# Redesigning a minibinder for an antibiotic biosynthesis monooxygenase

The target was an antibiotic biosynthesis monooxygenase from Alphaproteobacteria.

Target sequence: MTLGIVATLKVKPGKEAEFEAVFRDLQAQVKAHEPGALQYEVFKSKANASTYVVMEQYKSEADLAAHRTTPHMAAAGPKLGAVLDGRPGIELLDKL

Starting binder sequence: SEEEEEEIEKQVEYAVRFQGYITLDPLAELKGLDDEEYEEMEEEYKEEVREVLRKMKKKKKKKQ

Predicted complex (target, then binder):
Amino acid sequence: MTLGIVATLKVKPGKEAEFEAVFRDLQAQVKAHEPGALQYEVFKSKANASTYVVMEQYKSEADLAAHRTTPHMAAAGPKLGAVLDGRPGIELLDKL
Amino acid sequence: SEEEEEEIEKQVEYAVRFQGYITLDPLAELKGLDDEEYEEMEEEYKEEVREVLRKMKKKKKKKQ
């Protein structure tokens, strides 16, 4: 069963460029190394300042688990955590 | 050094802030993990982050 995730990330004002650079690299790493990640794309909100939405799809729960364990997620985590402003919003979805 | 390990732990806590909400929470929901099982998964992630960070420091020392 394909899984969807919509993540809403608020970034500390003034840290947007750093966030974008790190996340562009992260996007590329997921696309290159995770065949089970069918979608992993970051979008900048037009309506909300310093706000980004990540749209994700995984072929299975196992592919989401594999995503969690990748070296690129471990490497990106500290960099993104330093620039995020508060707790991300997460919604888990089943694909119809 | 003590300063390096303190910095590593600070970076680990930043990583948990990002990963804890992005991938750990959905996995915990899908697997039906209780709090103790969630903490175990979180500790595994922390150790993975530590390993990556130590490898990066080792690479920097080798280039010097």

All structures and effects on binding described here were predicted by computation, not measured.

## Along the first helix and across to the second

Round 1 changed binder leucine 30 to tyrosine. In simulations of the complex, the variant was predicted to bind less favorably than the starting design, which remained the current lead. Leu30, late in the first helix, had rested against target Leu3, Glu61 and Leu92. The variant could not be placed reliably, so it is only an inference that a rigid ring fitted this patch less well than leucine.

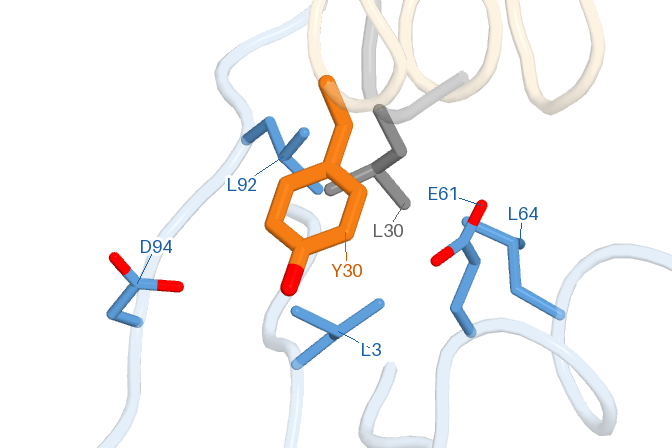
Binder leucine 30 (gray) to tyrosine (orange), with target residues including Leu3, Glu61 and Leu92 in blue. The close-ups each come from a single predicted structure, whose polar contacts are dashed; only those that persist from model to model count as bonds in the text.

Round 2 combined three binder mutations: glutamine 11 to glutamate, arginine 17 to methionine and proline 26 to alanine. The model expected improved binding, and this became the current lead. Arg17 had lain near the like charge of target Lys12, whereas neutral Met17 lay against target Gly81 and Leu84. Glu11 kept the contact with target Pro78, and Ala26 kept target Ile5 while giving up Ile90. Relieving repulsion and removing a proline from a helix are both plausible benefits, but neither was tested alone.

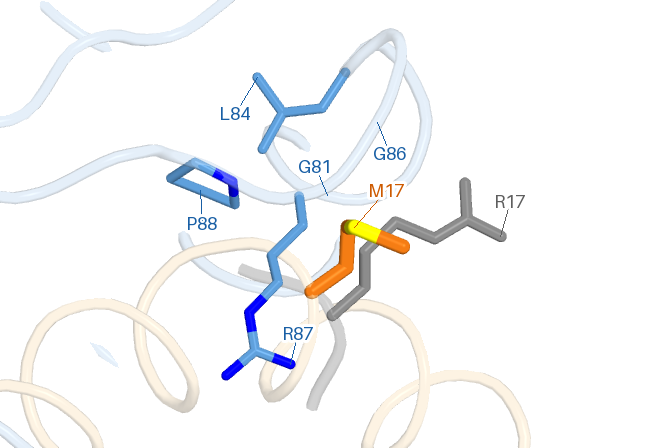
Binder arginine 17 to methionine, beside target Gly81, Leu84 and Arg87.

Round 3 changed binder tyrosine 45 to arginine, which was predicted to destabilize the complex and was dropped. Tyr45, in the second helix, had leaned on target Arg68. No dependable arrangement emerged for the variant, but a positive charge beside that arginine may have been repelled.

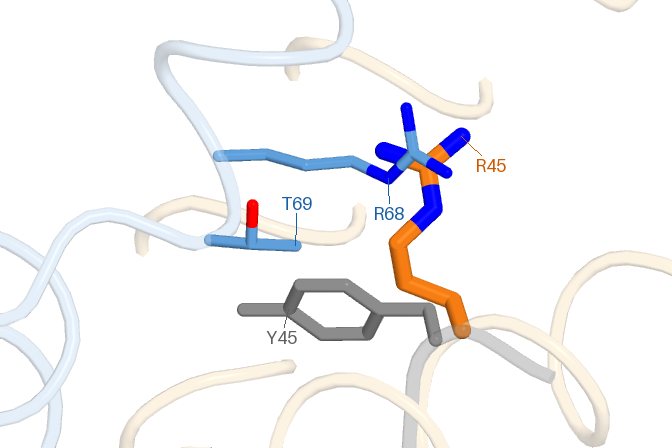
Binder tyrosine 45 to arginine, with target Arg68 and Thr69.

Round 4 changed binder leucine 24 to alanine and alanine 26 to glutamine. The variant was computed to bind far less favorably than the current lead and was discarded. Leu24 had only grazed target Arg68, while Ala26 had sat against target Ile5. Glutamine may have been too long for that space, although the variant's placement was uncertain and the two effects could not be separated.

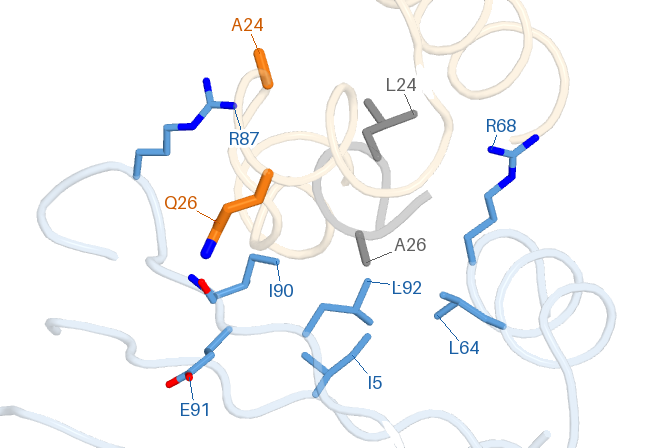
Binder alanine 26 to glutamine and leucine 24 to alanine, overlaid on the earlier design's pose near target Ile5, Arg68 and Ile90.

Round 5 changed binder isoleucine 22 to threonine and methionine 41 to valine. The model expected diminished binding, so neither was kept. Ile22 had reached target Ala7, Pro88 and Ile90, but the smaller, more polar threonine retained only Ile90. In the second helix, Val41 lost methionine's faint touch on target Arg68. The reduced nonpolar packing at position 22 seems the likelier cause, though it was not isolated.

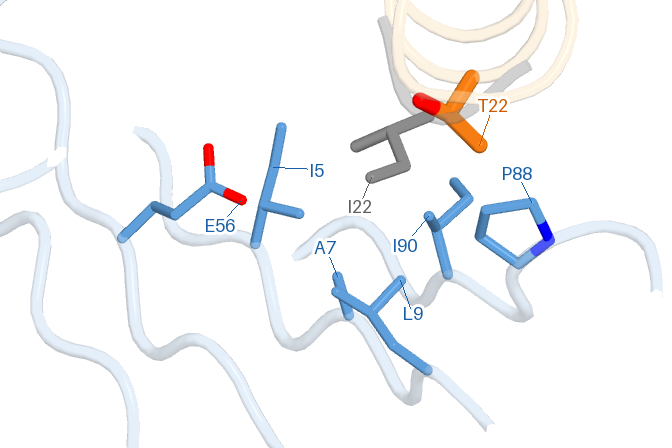
Binder isoleucine 22 to threonine, among target Ala7, Pro88 and Ile90.

Round 6 changed binder tyrosine 21 to aspartate. The computed outcome was a less stable complex, and tyrosine stayed. Asp21 still touched target Arg87 and Pro88, and even added a salt bridge to Arg87. However, binder Met17 lost target Gly81 and Leu84, and binder Phe18 lost target Leu9. A charged group must shed some water to form a salt bridge, and this one apparently did not make up for the missing ring and nearby packing.

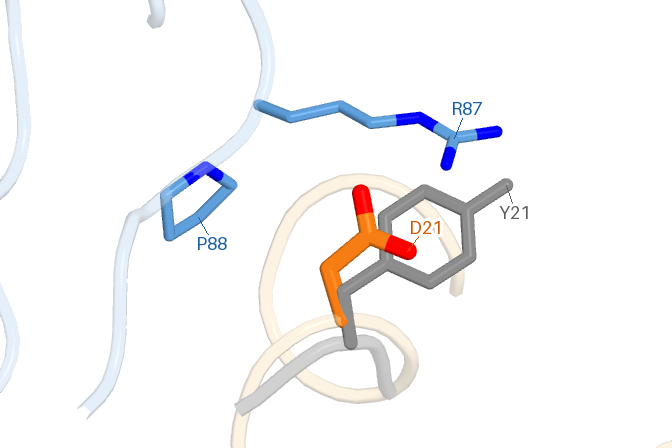
Binder tyrosine 21 to aspartate, facing target Arg87 and Pro88.

## The target helix from Met73 to Ala82

Round 7 changed binder valine 52 to alanine. In simulations, the variant was predicted to bind about as favorably as the current lead, which was retained. Shortening this second-helix side chain left it only brushing target Ala74, but binder Met56 came into contact with that residue, perhaps compensating.

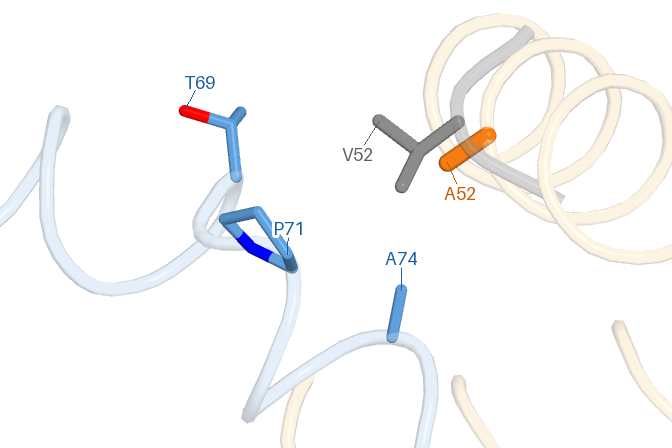
Binder valine 52 to alanine, near target Thr69, Pro71 and Ala74.

Round 8 changed binder tyrosine 14 to lysine and glutamine 19 to asparagine. The model expected essentially unaltered binding, and the pair was not adopted. Lys14 covered target Pro78, Gly81 and Ala82 as tyrosine had, presumably using its hydrocarbon stem. Asn19 kept target Met73 but lost glutamine's hydrogen bond to target His67 and its contact with Arg68. The salt bridge from binder Glu48 to that arginine also disappeared. A neutral result for a pair can conceal opposing effects.

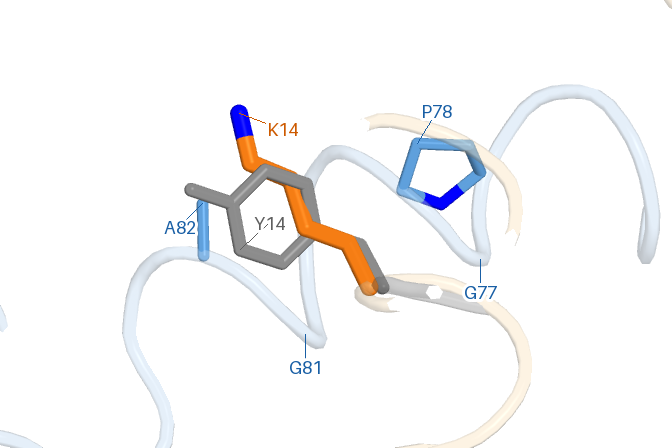
Binder tyrosine 14 to lysine, over target Pro78, Gly81 and Ala82.

Round 9 changed binder alanine 15 to asparagine. This was predicted to stabilize the complex, and the variant became the current lead. Ala15 had touched target Pro78, whereas Asn15 settled against target Ala74 and hydrogen bonded to its backbone. A short amide can use a backbone partner even where the target's side chain is nonpolar. That gain probably outweighed the contacts lost by binder Met17 and Tyr21.

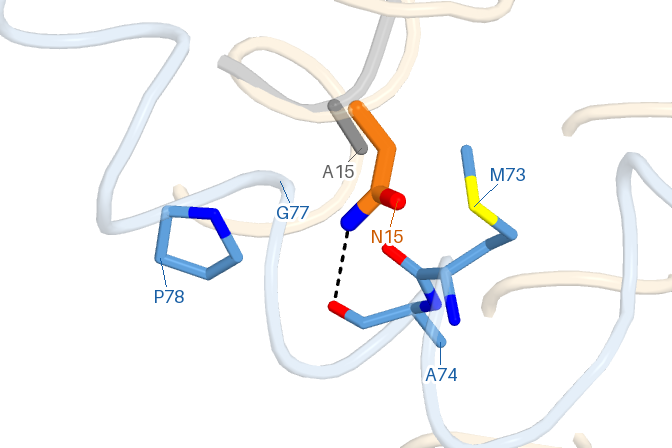
Binder alanine 15 to asparagine, alongside target Ala74, Gly77 and Pro78.

Round 10 changed binder glutamine 19 to tryptophan and valine 52 to asparagine. The variant was predicted to bind far less favorably than the current lead and was set aside. Gln19 had contacted target Arg68 and Met73, hydrogen bonding to the Arg68 backbone, while Val52 had met target Pro71 and Ala74. With no trustworthy structure of the new complex, crowding by tryptophan and a polar group on a nonpolar patch both remain conjectures.

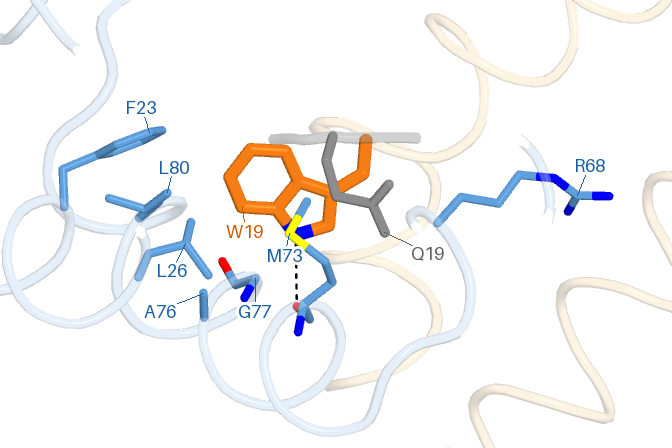
Binder glutamine 19 to tryptophan, with target Phe23, Arg68, Met73 and Leu80.

Round 11 changed binder glutamine 19 to asparagine, this time alone. The model expected improved binding, and the mutation joined the current lead. Asn19 kept target Met73 while giving up the packing and backbone hydrogen bond with target Arg68, so the contacts do not explain the gain. Lys14 may have masked a benefit in round 8, although that design also lacked Asn15.

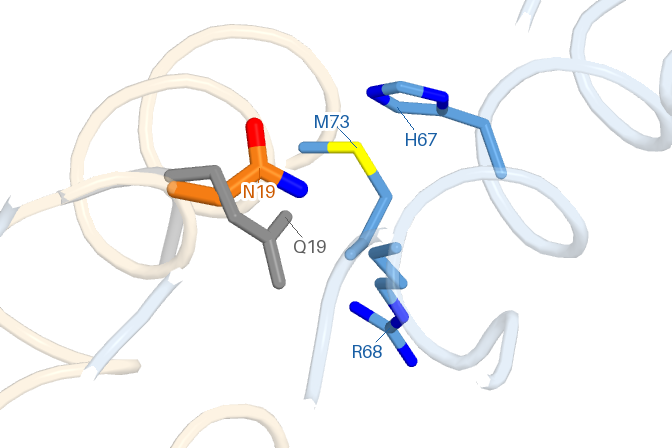
Binder glutamine 19 to asparagine, near target His67, Arg68 and Met73.

Round 12 changed binder tyrosine 14 to glutamine, leucine 24 to isoleucine and leucine 53 to tyrosine. The predicted outcome was a strongly destabilized complex, and none was carried forward. Gln14 lost target Ala82, and Ile24, like leucine, scarcely reached target Arg68. Tyr53 kept leucine's contact with target Ala74, extended to Pro78 and hydrogen bonded to the Ala74 backbone. Meanwhile binder Asn15 lost its own bond there, and binder Val52 lost Ala74 too. Tyrosine may have displaced useful neighbors, but this round alone could not assign the blame.

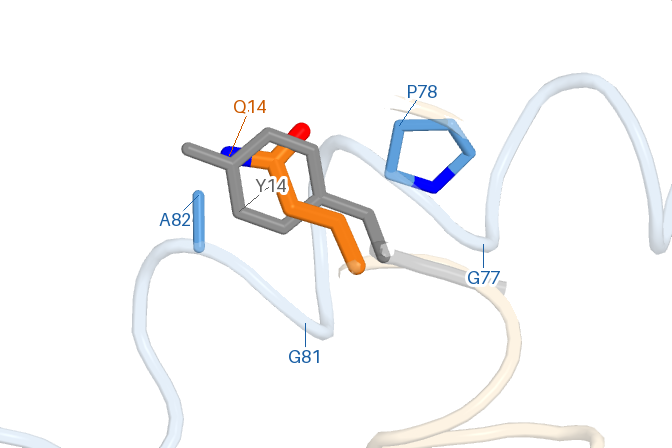
Binder tyrosine 14 to glutamine, beside target Pro78, Gly81 and Ala82.

## The flanks of the site and target Arg68

Round 13 changed binder glutamate 29 to tryptophan. In simulations, the variant was predicted to bind less favorably, leaving the current lead in place. Both side chains rested on Leu92 in a target strand, and binder Leu27 gained target Ala65. The contacts give no clear reason for the decline, though the large ring found no additional partner and may have remained mostly exposed.

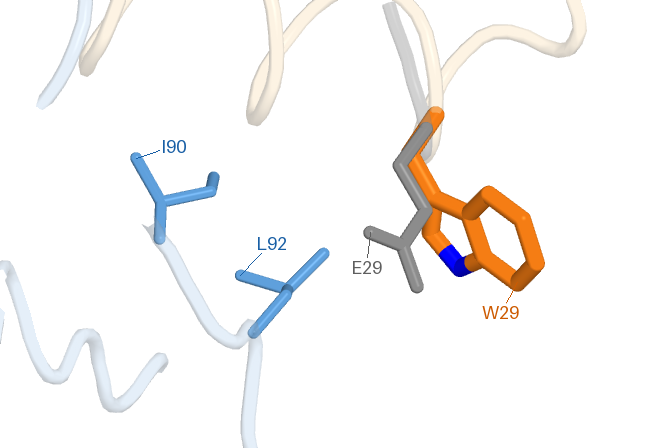
Binder glutamate 29 to tryptophan, by target Ile90 and Leu92.

Round 14 changed binder tyrosine 14 to leucine and leucine 24 to glutamine. The model expected improved binding, making this the current lead. Leu14 held target Pro78 and Gly81 but no longer reached Ala82. Where Leu24 had merely skimmed target Arg68, Gln24 hydrogen bonded to it, as now did binder Thr23 and the backbone of Gly20. Arginine is a rich hydrogen bond donor, so surrounding it with acceptors is an attractive explanation, although Leu14 may share the credit.

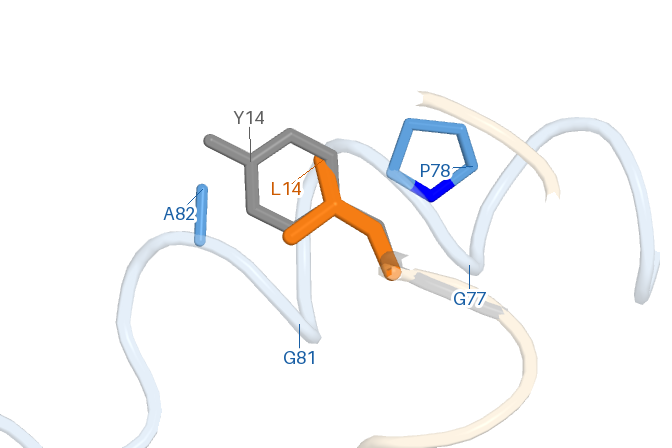
Binder tyrosine 14 to leucine, with target Gly77, Pro78, Gly81 and Ala82.

Round 15 changed binder leucine 14 to glutamine, which destabilized the modelled complex and was not kept. Gln14 retained target Pro78 but lost Gly81. Binder Gly20 also lost its bond to target Arg68, while binder Asn19 gained one to that residue's backbone. Proline and glycine offer no polar side chains to an amide, which probably explains the preference for leucine.

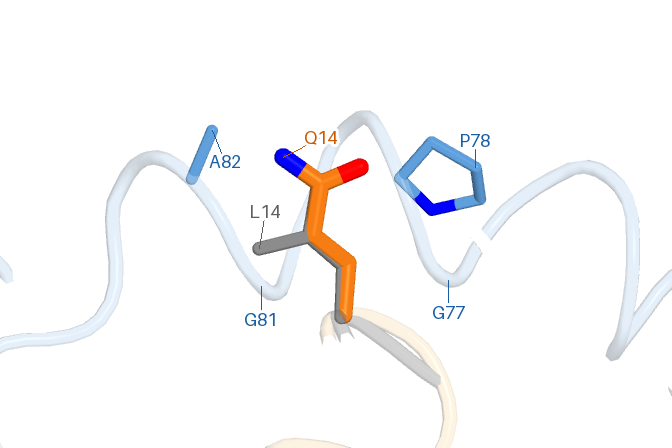
Binder leucine 14 to glutamine, near target Pro78 and Gly81.

Round 16 paired binder leucine 14 to glutamine with leucine 53 to tyrosine. The variant was computed to bind far less favorably than the current lead and was rejected. Gln14 touched both target Pro78 and Gly81 here. Tyr53 again reached Pro78 and bonded to the backbone of target Ala74, and binder Asn15 again lost its hold on Ala74. Since Gln14 alone had cost less, the comparison implicated Tyr53 in the extra loss, probably through competition with Asn15.

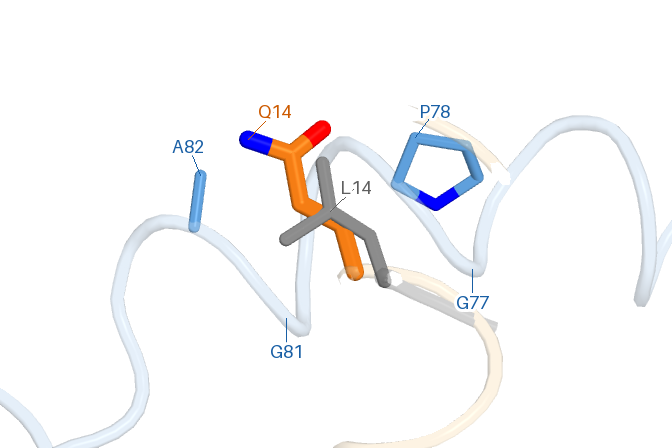
Binder leucine 14 to glutamine, shown with target Gly77, Pro78, Gly81 and Ala82.

Round 17 changed binder tyrosine 45 to phenylalanine. The model expected greatly diminished binding, and tyrosine was retained. The ring still lay against target Arg68, but binder Gly20 lost its bond to that arginine, binder Asn15 its packing with target Ala74, and binder Leu30 its contact with target Glu61, despite gains elsewhere. The hydroxyl may have helped organize the interface, though it had no hydrogen bond to the target that would explain so large an effect.

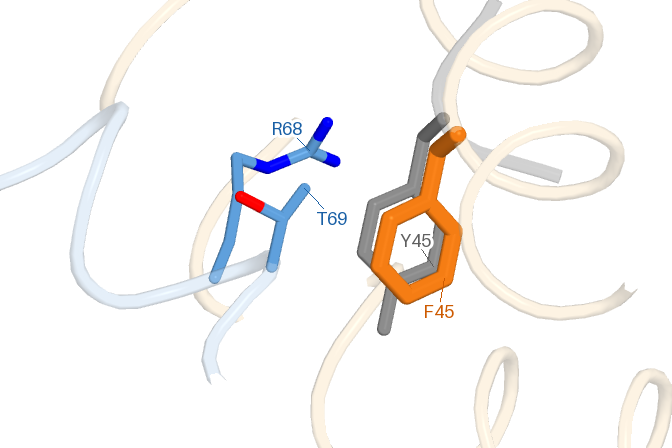
Binder tyrosine 45 to phenylalanine, next to target Arg68 and Thr69.

Round 18 changed binder glutamate 29 to arginine. The computed complex was destabilized, and the current lead stood. The side chain exchanged target Leu92 for Ile90, and binder Asn19 again bonded to the backbone of target Arg68. These shifts do not clearly explain the result. Because tryptophan had also fared worse, glutamate's negative charge may itself have been useful.

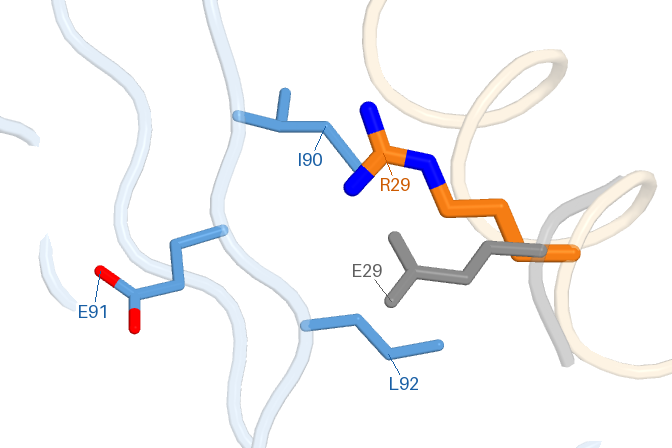
Binder glutamate 29 to arginine, along target Ile90, Glu91 and Leu92.

## The interface as a whole

The best design came from round 14 and was predicted to bind far more favorably than the starting design, with a confidently modelled interface. Its new residues were Glu11, Leu14, Asn15, Met17, Asn19, Gln24 and Ala26, all in the first helix.

Final binder sequence: SEEEEEEIEKEVELNVMFNGYITQDALAELKGLDDEEYEEMEEEYKEEVREVLRKMKKKKKKKQ

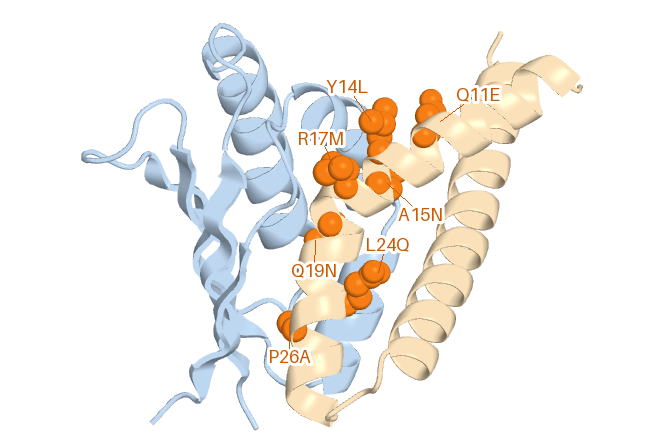
The final complex, with the target pale blue, the binder pale orange and side chains that differ from the start as orange spheres.

The predictions favor a first helix that lays nonpolar side chains along the target. Binder Leu14 covered target Pro78 and Gly81, binder Ile22 met target Ala7, Pro88 and Ile90, and binder Leu30 met target Leu3 and Leu92. Binder Phe18, never mutated, sat among target Phe23, Leu26, Met73, Leu80 and Leu84. A neutral residue at binder position 17 and a small one at 26 also appear favored, though both were tested only in combinations.

Around this packing, the predictions favor well-placed polar groups on the binder: asparagine at 15 for the backbone of target Ala74, asparagine at 19 against target Met73, and glutamate at 29. Target Arg68 was best accommodated in the design that offered hydrogen bonds from binder Gly20, Thr23 and Gln24, with Tyr45 and its hydroxyl alongside.

They disfavor tyrosine at binder positions 30 and 53, glutamine at 14, aspartate at 21, tryptophan or arginine at 29, and arginine or phenylalanine at 45. They also caution against adding a hydrogen bond or salt bridge at the expense of the contacts its neighbors already make.